Designing a nanobody against a Neisseria gonorrhoeae glycosyltransferase

How can one binder cover exposed hydrocarbon while also satisfying the polar groups beside it? That is the problem posed by this site on a glycosyltransferase family 2 protein from Neisseria gonorrhoeae, where helices and loops mix nonpolar side chains with amides and charges. All structures here are computed, and every effect on binding is judged from a model's rating of the predicted interface, not measured.

Target sequence: MQPLVSVLICAYNVEKYFAQSLATVVNQTWRNLDILIVDDGSTDGTLAIAKDFQKRDSRIKILAQAQNSGLIPSLNIGLDELAKSGGGGYIARTDADDIAAPGWIEKIVGEMEKDRSIIEMGAWREILSE

Starting nanobody: QVQLVESGGGLVQAGGSLRLSCTASGYTFSIIEMAWYRQAPGKERELVAAIFTNGSTIYADSVKGRFTISRDNTKNTVSLQMDSLKPEDTAVYYCNALDADYERDSVYDFWGQGTQVTVSS

Computed backbone of the complex, before any changes:
Amino acid sequence: MQPLVSVLICAYNVEKYFAQSLATVVNQTWRNLDILIVDDGSTDGTLAIAKDFQKRDSRIKILAQAQNSGLIPSLNIGLDELAKSGGGGYIARTDADDIAAPGWIEKIVGEMEKDRSIIEMGAWREILSE
Amino acid sequence: QVQLVESGGGLVQAGGSLRLSCTASGYTFSIIEMAWYRQAPGKERELVAAIFTNGSTIYADSVKGRFTISRDNTKNTVSLQMDSLKPEDTAVYYCNALDADYERDSVYDFWGQGTQVTVSS
């Protein structure tokens, strides 16, 4: 049984790249995902892209901010939302303009299960590197 | 090696229609995205429309309601039906595909050579 991985994506004005990036996340070999998109007040087509993907993939949740606040506040907004779900899984972060390898999540979870030095933060195991 | 082959470009009068087609040929693994981009002289390349394996589609605001993207996954072919064409649609149109190799854990980003679309007033 695959543990849940919550993928946190902070997006701001990435309409040129976001569709490709999000396609690589939804097509991960690790299927037990929640995908949380924090739209940091985008003024281009970024939010519309997120909504189009959500129509066909129920694992996607969107938090849309009224205005841009920057990456760190967006990450904190996303982490706070994930904390509400009670934990018991992993959090993985990716940039909204990155192309992820198909086995990205599978490899990271595999390494974390071997390396028992990773500290559980509350109810979640945060991945601190890409 | 994957090669993208576009067809269907040409000269058309404003208000007319064209249908672009693009096929991914060669050895492919799993095409997870196909798209059309365009570039007019002196401008940056821009996304026109994209279609994904989950059935999602994306359109630039400038083409919504006039253009329709469709895909045949069994043949790795993407088409762009372009209706109500305007002179500002004049550009080189490029086919794009993302090919995911799950065994090698890699994603390859491929681009076609481009096909000219010219809309005369």
């Amino acid at each position: 049984m695959q543990p849940l991985v919550s993928v946190l994506i902070c997006a701001y004005n990435v309409e040129k790249y976001f569709a490709q990036s999000l396609a690589t996340v939804v097509n991960q070999t690790w299927r037990n995902l929640d995908i949380l998109i924090v739209d940091d007040g985008s003024t281009d087509g970024t939010l519309a892209i997120a909504k189009d993907f959500q129509k066909r993939d129920s694992r996607i949740k969107i938090l849309a901010q009224a205005q841009n606040s920057g990456l760190i506040p967006s990450l904190n907004i996303g982490l706070d939302e994930l904390a509400k779900s009670g934990g018991g899984g992993y959090i993985a972060r990716t940039d909204a303009d990155d192309i992820a390898a198909p086995g990205w999540i599978e490899k990271i979870v595999g390494e974390m299960e071997k390396d028992r030095s990773i500290i559980e933060m509350g109810a979640w195991r945060e991945i601190l590197s890409e | 090696q994957v090669q993208l082959v576009e067809s269907g470009g040409g000269l058309v009068q404003a208000g007319g229609s064209l249908r672009l087609s693009c096929t991914a040929s060669g050895y492919t693994f799993s095409i997870i995205e196909m798209a059309w981009y365009r570039q007019a002289p002196g401008k940056e390349r821009e996304l026109v429309a994209a279609i994904f394996t989950n059935g999602s589609t994306i359109y630039a605001d400038s083409v919504k309601g006039r253009f329709t993207i469709s895909r045949d996954n069994t043949k790795n072919t993407v088409s762009l039906q372009m209706d109500s064409l305007k002179p500002e649609d004049t550009a080189v149109y490029y086919c794009n595909a993302l090919d995911a190799d799950y065994e090698r854990d890699s994603v390859y980003d491929f681009w076609g050579q481009g096909t000219q679309v010219t809309v005369s007033s």

Numbering is sequential along each chain rather than by an antibody scheme. Every replacement is in the binder, whose recognition loops are CDR1, CDR2 and CDR3, and each design is built from and compared with the best design so far.

1. Q: What does p.Asn96Arg in CDR3 do? A: It is predicted to diminish binding greatly and is dropped. Asn96 hydrogen-bonds to the target's Gln20, whereas the arginine design cannot be placed reliably on the target. A short amide suits an amide partner, and a long, charged side chain probably overshoots it.

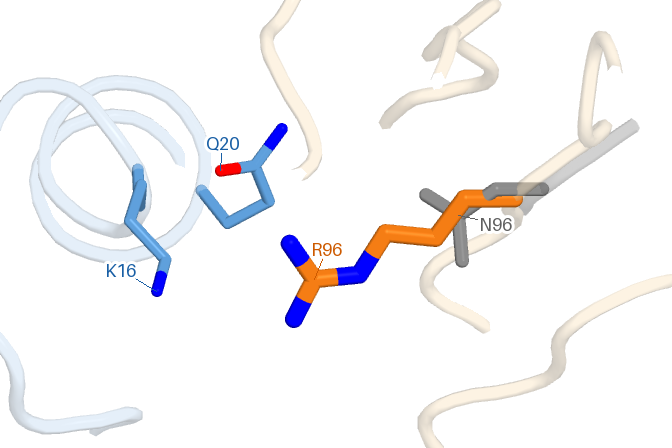
The p.Asn96Arg replacement, with the old side chain in gray, the new one in orange, and target Lys16 and Gln20 in blue. Dashes in these pictures mark polar contacts in a single prediction; the text follows the consensus of the predictions, so the two can differ.

2. Q: How do p.Asp105Val and p.Asp109His, both in CDR3, fare together? A: The pair is predicted to diminish binding sharply, so both aspartates stay. Asp105 rests on target Gly103 and hydrogen-bonds to its backbone, while Asp109 only grazes target Gln20. No dependable complex emerges afterward. Valine's side chain cannot hydrogen-bond, but this design does not separate the two replacements.

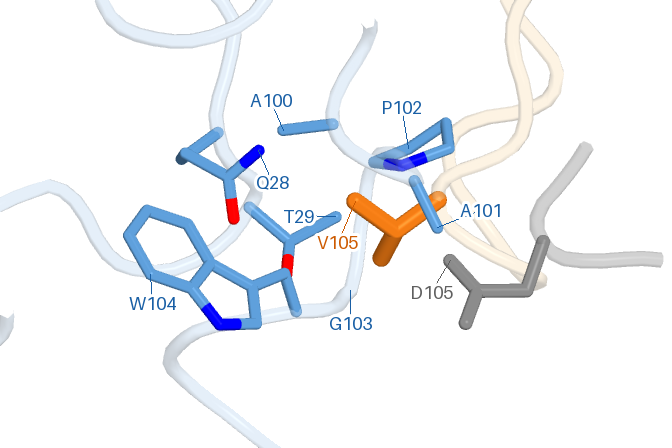
The p.Asp105Val replacement, laid onto the earlier pose near target Pro102, Gly103 and Trp104.

3. Q: What follows from p.Asp105Ala alone? A: Binding is predicted to diminish greatly, and Asp105 is retained. Alanine removes the carboxylate that can accept a hydrogen bond from the backbone of target Gly103, and the binder's placement becomes uncertain. Since alanine adds no bulk, lost polar contact is a likelier cause than crowding.

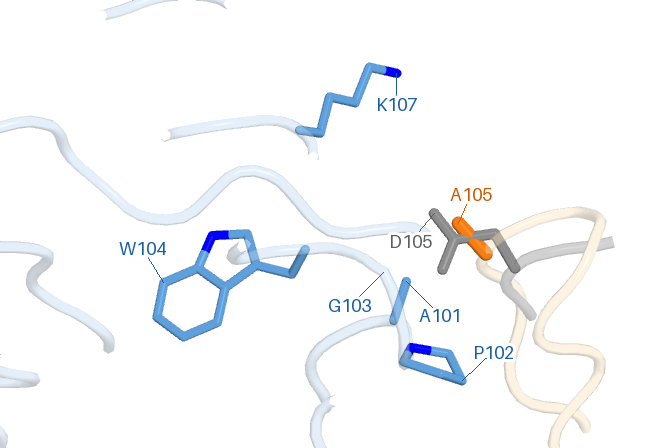
The p.Asp105Ala replacement beside target Pro102, Gly103 and Lys107.

4. Q: What is the effect of p.Tyr102Met in CDR3? A: It is predicted to diminish binding severely and is discarded. Tyr102 lies against target Thr29 and Pro102 and hydrogen-bonds to the backbone of target Asn27. With methionine, no trustworthy arrangement is found, perhaps because a flexible chain supplies neither a flat ring nor a hydroxyl.

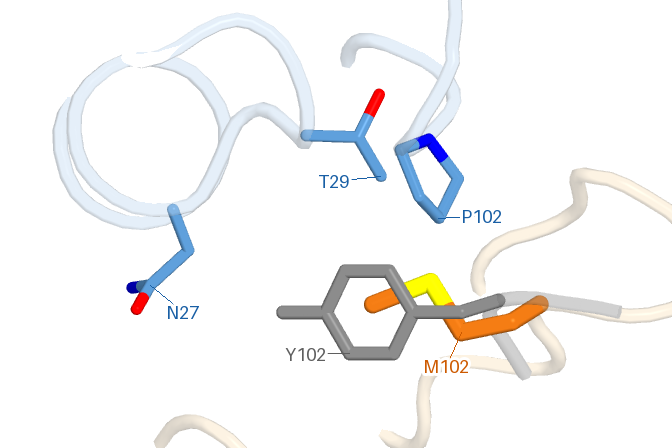
The p.Tyr102Met replacement with target Asn27, Thr29 and Pro102.

5. Q: How does p.Ser56Arg in CDR2 turn out? A: Predicted binding diminishes steeply, so serine remains. Ser56 just brushes target Asp52, Phe53 and Arg56, and the new design has no well-defined bound position. Although arginine could in principle pair with that aspartate, its bulk and the target's nearby positive charge may count against it.

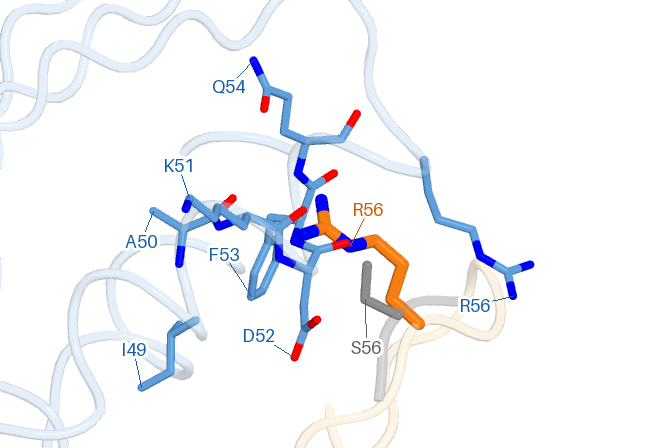
The p.Ser56Arg replacement, overlaid on the earlier pose near target Asp52, Phe53 and Arg56.

6. Q: What happens with p.Leu98Ile in CDR3? A: This design is predicted to diminish binding greatly and is set aside. Leu98 sits against target Gln20, but with isoleucine the complex is too uncertain to read. The two side chains are isomers, which suggests that shape matters here as well as hydrophobicity.

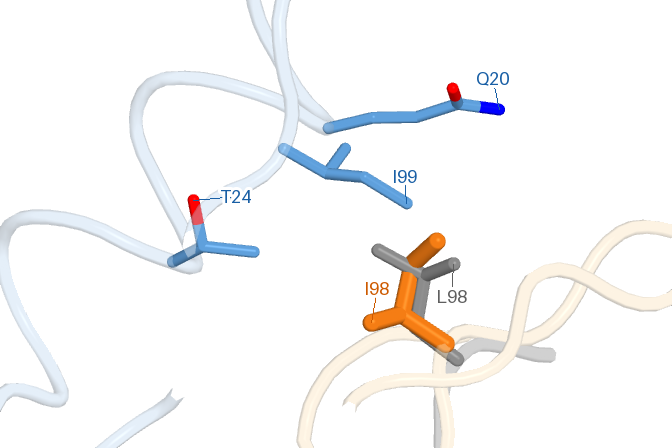
The p.Leu98Ile replacement among target Gln20, Thr24 and Ile99.

7. Q: What does p.Tyr102Leu do in CDR3? A: Leucine is predicted to diminish binding, so tyrosine stays. The contacts with target Asn27, Thr29 and Pro102 give way to an unreliable placement. The setback is smaller than with methionine, but both results suggest that an aliphatic side chain is a poor substitute for tyrosine here.

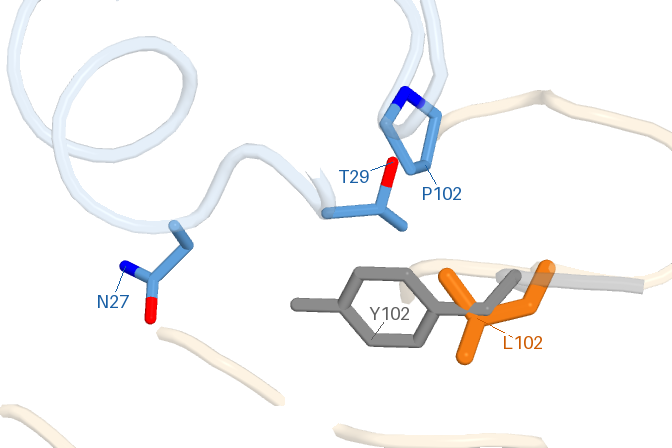
The p.Tyr102Leu replacement with target Asn27, Thr29 and Pro102.

8. Q: How does p.Asp101Lys in CDR3 fare? A: The charge reversal is predicted to diminish binding heavily and is not kept. Asp101 makes only glancing contact with target Pro102, yet the lysine design finds no convincing fit. The contacts do not explain so large an effect.

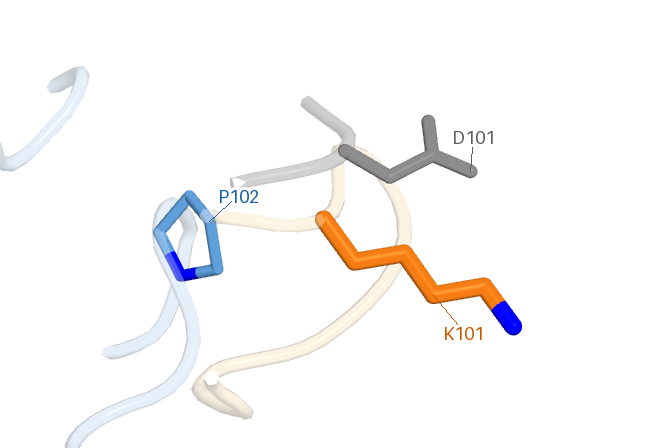
The p.Asp101Lys replacement, laid onto the earlier pose beside target Pro102.

9. Q: What comes of combining p.Glu33Tyr in CDR1 with p.Ala100Val in CDR3? A: Together they are predicted to boost binding, giving the best design so far. Glu33 hardly reaches target Gln20, whereas Tyr33 lies along target Ala19, Gln20 and Ala23. Val100 turns a faint touch on target Pro102 into packing. Both plausibly cover more nonpolar surface, though neither can be credited alone. Elsewhere, binder Ser56 gains a hydrogen bond to target Arg56 and binder Asp105 settles against target Pro102, while binder Ile32, Ile58 and Val107 lose packing on target Thr24, Ile49 and Pro102, respectively.

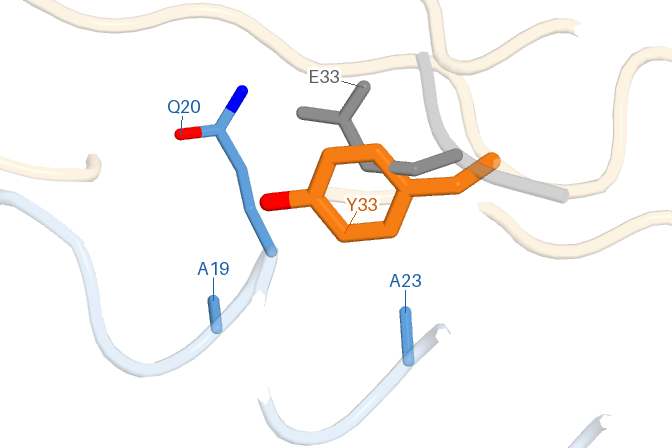
The p.Glu33Tyr replacement with target Ala19, Gln20 and Ala23.

10. Q: What do p.Tyr33Asp in CDR1 and p.Asp105Gly in CDR3 do together? A: They are predicted to diminish binding greatly, and neither is kept. Beforehand, Tyr33 covers target Ala19, Gln20 and Ala23, while Asp105 engages target Pro102 and Gly103 and forms a salt bridge with target Lys107. Afterward, the binder cannot be positioned with confidence. Losing the ring, the carboxylate at 105, or both could be responsible.

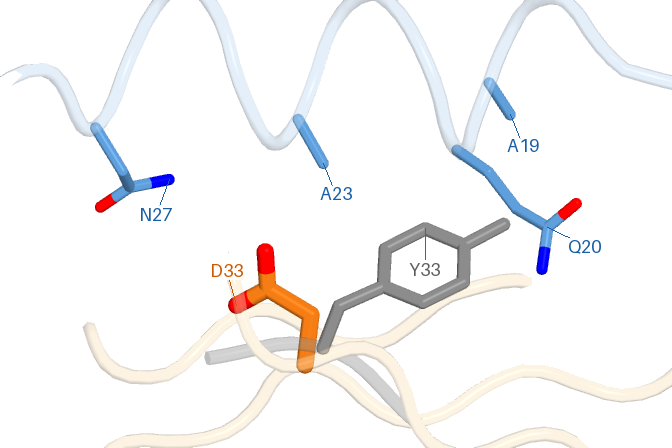
The p.Tyr33Asp replacement, overlaid on the earlier pose near target Ala19, Gln20 and Ala23.

11. Q: What is the effect of p.Asn54Asp in CDR2? A: It is predicted to boost binding and is carried forward. At this stage neither asparagine nor aspartate holds a steady contact with the target, so the contacts offer no explanation. Longer-range attraction to target Arg56 is one possibility.

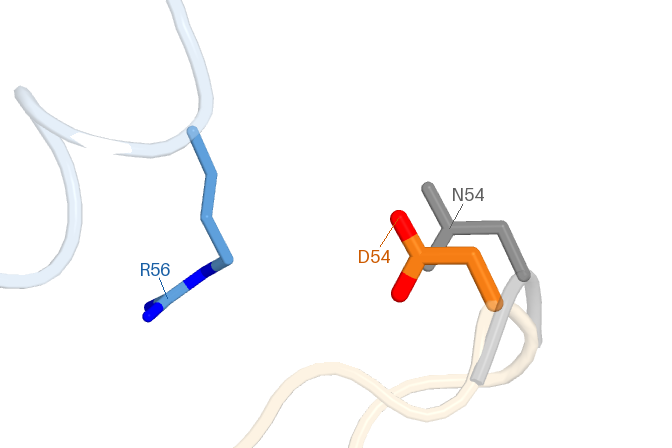
The p.Asn54Asp replacement and target Arg56.

12. Q: How does p.Phe52Ile in CDR2 turn out? A: A boost in binding is predicted, making this the best design so far. Phe52 leans on target Phe53 and Arg56, and Ile52 keeps only the former. Binder Ile32 regains target Thr24, and the binder's framework Tyr37 gains a hydrogen bond to the backbone of target Lys16. Meanwhile, binder Ser56 loses its hydrogen bond to target Arg56, and binder Ile58 and Val107 leave target Asp52 and Thr24, respectively. The smaller side chain may let the nanobody seat itself differently.

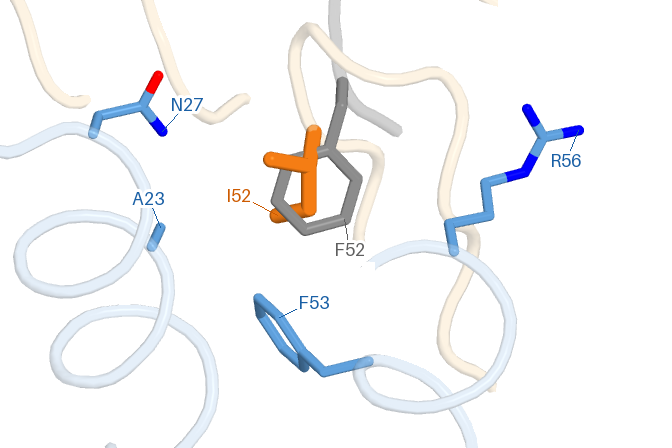
The p.Phe52Ile replacement among target Ala23, Phe53 and Arg56.

13. Q: What happens with p.Leu98Trp in CDR3? A: Binding is predicted to diminish sharply, so leucine stays. Leu98 rests against target Gln20, while the tryptophan design yields no reliable complex. The large ring may not fit, and the earlier isoleucine result likewise points to a preference for leucine's shape.

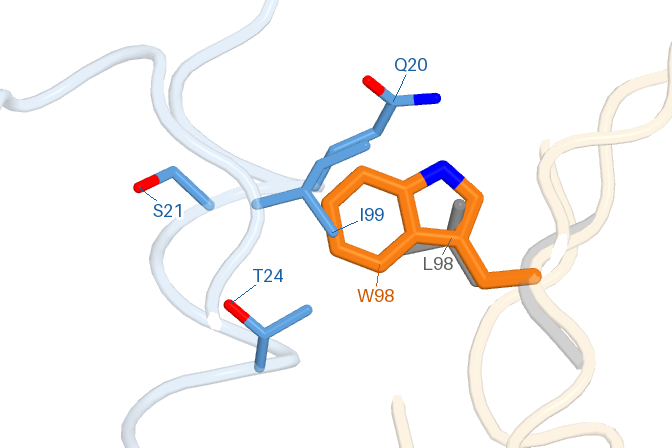
The p.Leu98Trp replacement, laid onto the earlier pose near target Gln20, Thr24 and Ile99.

14. Q: How do p.Ile32Leu in CDR1 and p.Gly55Arg in CDR2 fare together? A: The combination is predicted to diminish binding and is dropped. Leu32 meets target Ala23, Thr24 and Asn27, just as Ile32 does. Gly55 skims target Arg56, whereas Arg55 has no lasting contact. Charge repulsion or lost backbone freedom at 55 could matter, but a subtler misfit at 32 cannot be excluded.

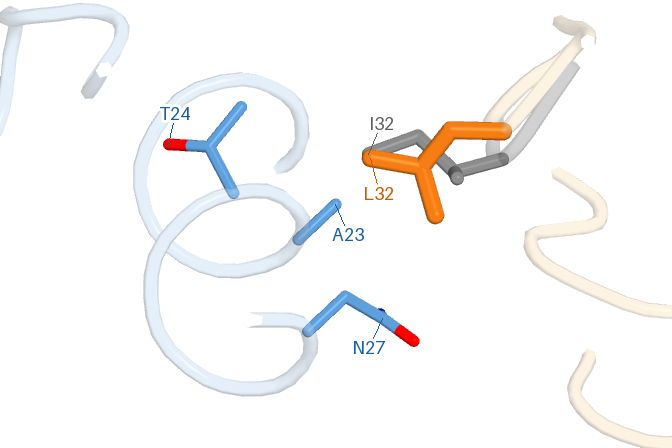
The p.Ile32Leu replacement with target Ala23, Thr24 and Asn27.

15. Q: What follows from p.Asp105Tyr in CDR3? A: Tyrosine is predicted to diminish binding greatly and is rejected. Asp105 lies against target Pro102 and hydrogen-bonds to the backbone of target Gly103, and replacing it leaves the binding geometry unresolved. As with the other replacements here, the likely problem is the loss of a compact, charged hydrogen-bond acceptor.

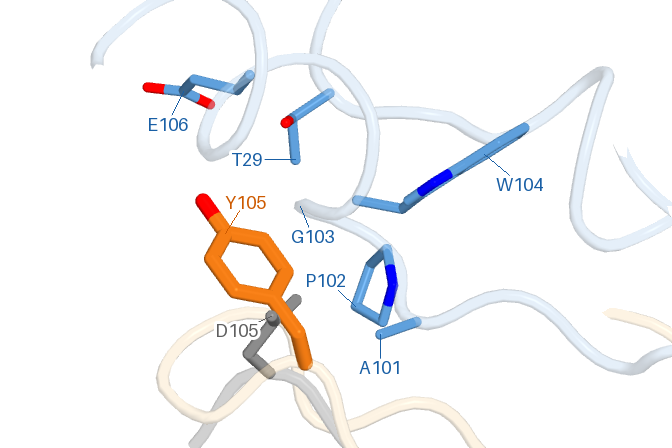
The p.Asp105Tyr replacement, overlaid on the earlier pose near target Pro102, Gly103 and Trp104.

16. Q: What does p.Ser56Pro in CDR2 do? A: Proline is predicted to boost binding and joins the best design so far. Ser56 rests only on target Arg56, while Pro56 spans target Asp52, Phe53 and Arg56. The backbone of binder Gly55 gains a hydrogen bond to target Arg56, and binder Tyr37 and Ile52 add packing against target Lys16 and Ala23, respectively. Unlike arginine, proline offers compact, uncharged surface, and it may also steady the loop.

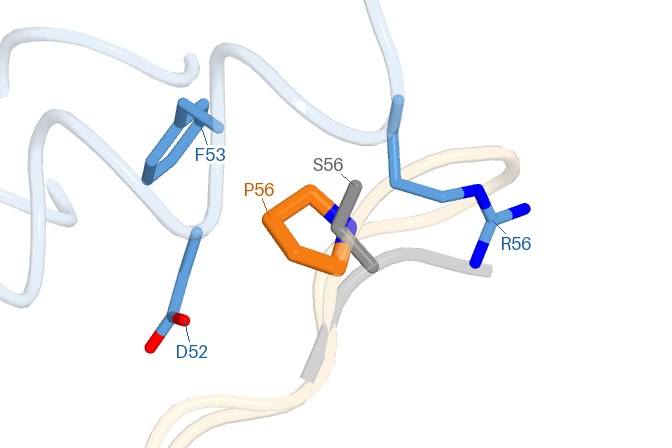
The p.Ser56Pro replacement with target Asp52, Phe53 and Arg56.

17. Q: What is the effect of p.Ser106Gly in CDR3? A: It is predicted to leave binding about the same, and serine is retained. Either residue only brushes target Pro102, so the serine side chain probably contributes little.

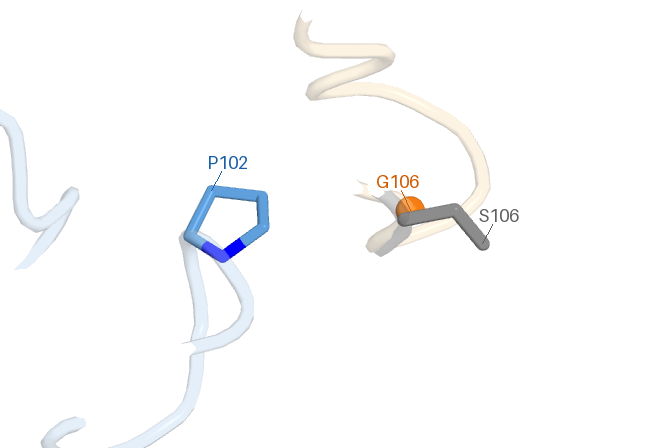
The p.Ser106Gly replacement beside target Pro102.

The best design overall is design 16, which carries p.Glu33Tyr, p.Phe52Ile, p.Asn54Asp, p.Ser56Pro and p.Ala100Val. Together these are predicted to boost binding greatly over the start, and the interface is modelled with confidence.

Final nanobody: QVQLVESGGGLVQAGGSLRLSCTASGYTFSIIYMAWYRQAPGKERELVAAIITDGPTIYADSVKGRFTISRDNTKNTVSLQMDSLKPEDTAVYYCNALDVDYERDSVYDFWGQGTQVTVSS

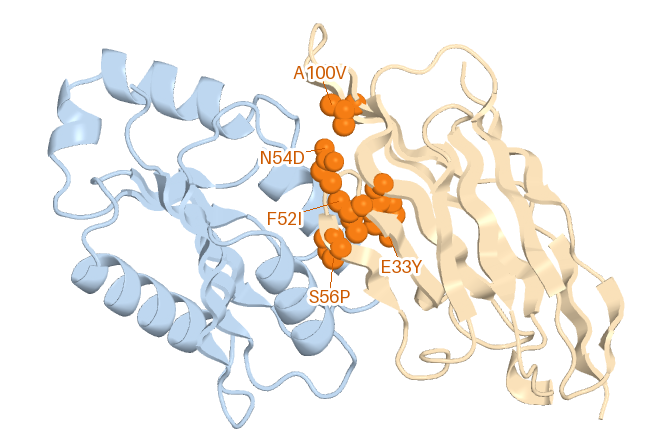
The whole final complex, with the target in pale blue, the binder in pale orange, and side chains that differ from the start as orange spheres.

Along the target helix running from Ala19 to Asn27, the predictions favor close packing combined with short polar partners. Binder Ile32, Tyr33 and Leu98 supply the packing, while binder Asn96 and Asp109 hydrogen-bond to target Gln20. Around target Phe53 and Arg56, they favor compact nonpolar side chains, as in binder Ile52, Pro56 and Ile58, accompanied by Asp54 and Gly55.

Around target Pro102, the favored binder has Val100, an aromatic Tyr102, and an Asp105 that reaches both the target's Gly103 backbone and its Lys107. Other modelled contacts remain untested by replacement: binder Tyr37 and Glu44 engage target Lys16, binder Tyr37 and Trp111 cover target Tyr17, and binder Val107 meets target Ile99.

In the binder, the predictions argue against removing the carboxylate at 105, trading the ring at 102 for an aliphatic chain, reshaping Leu98, or placing long, positively charged side chains at 56, 96 or 101. They favor keeping the short polar contacts of CDR3 and fitting well-shaped nonpolar surface against the target's helices.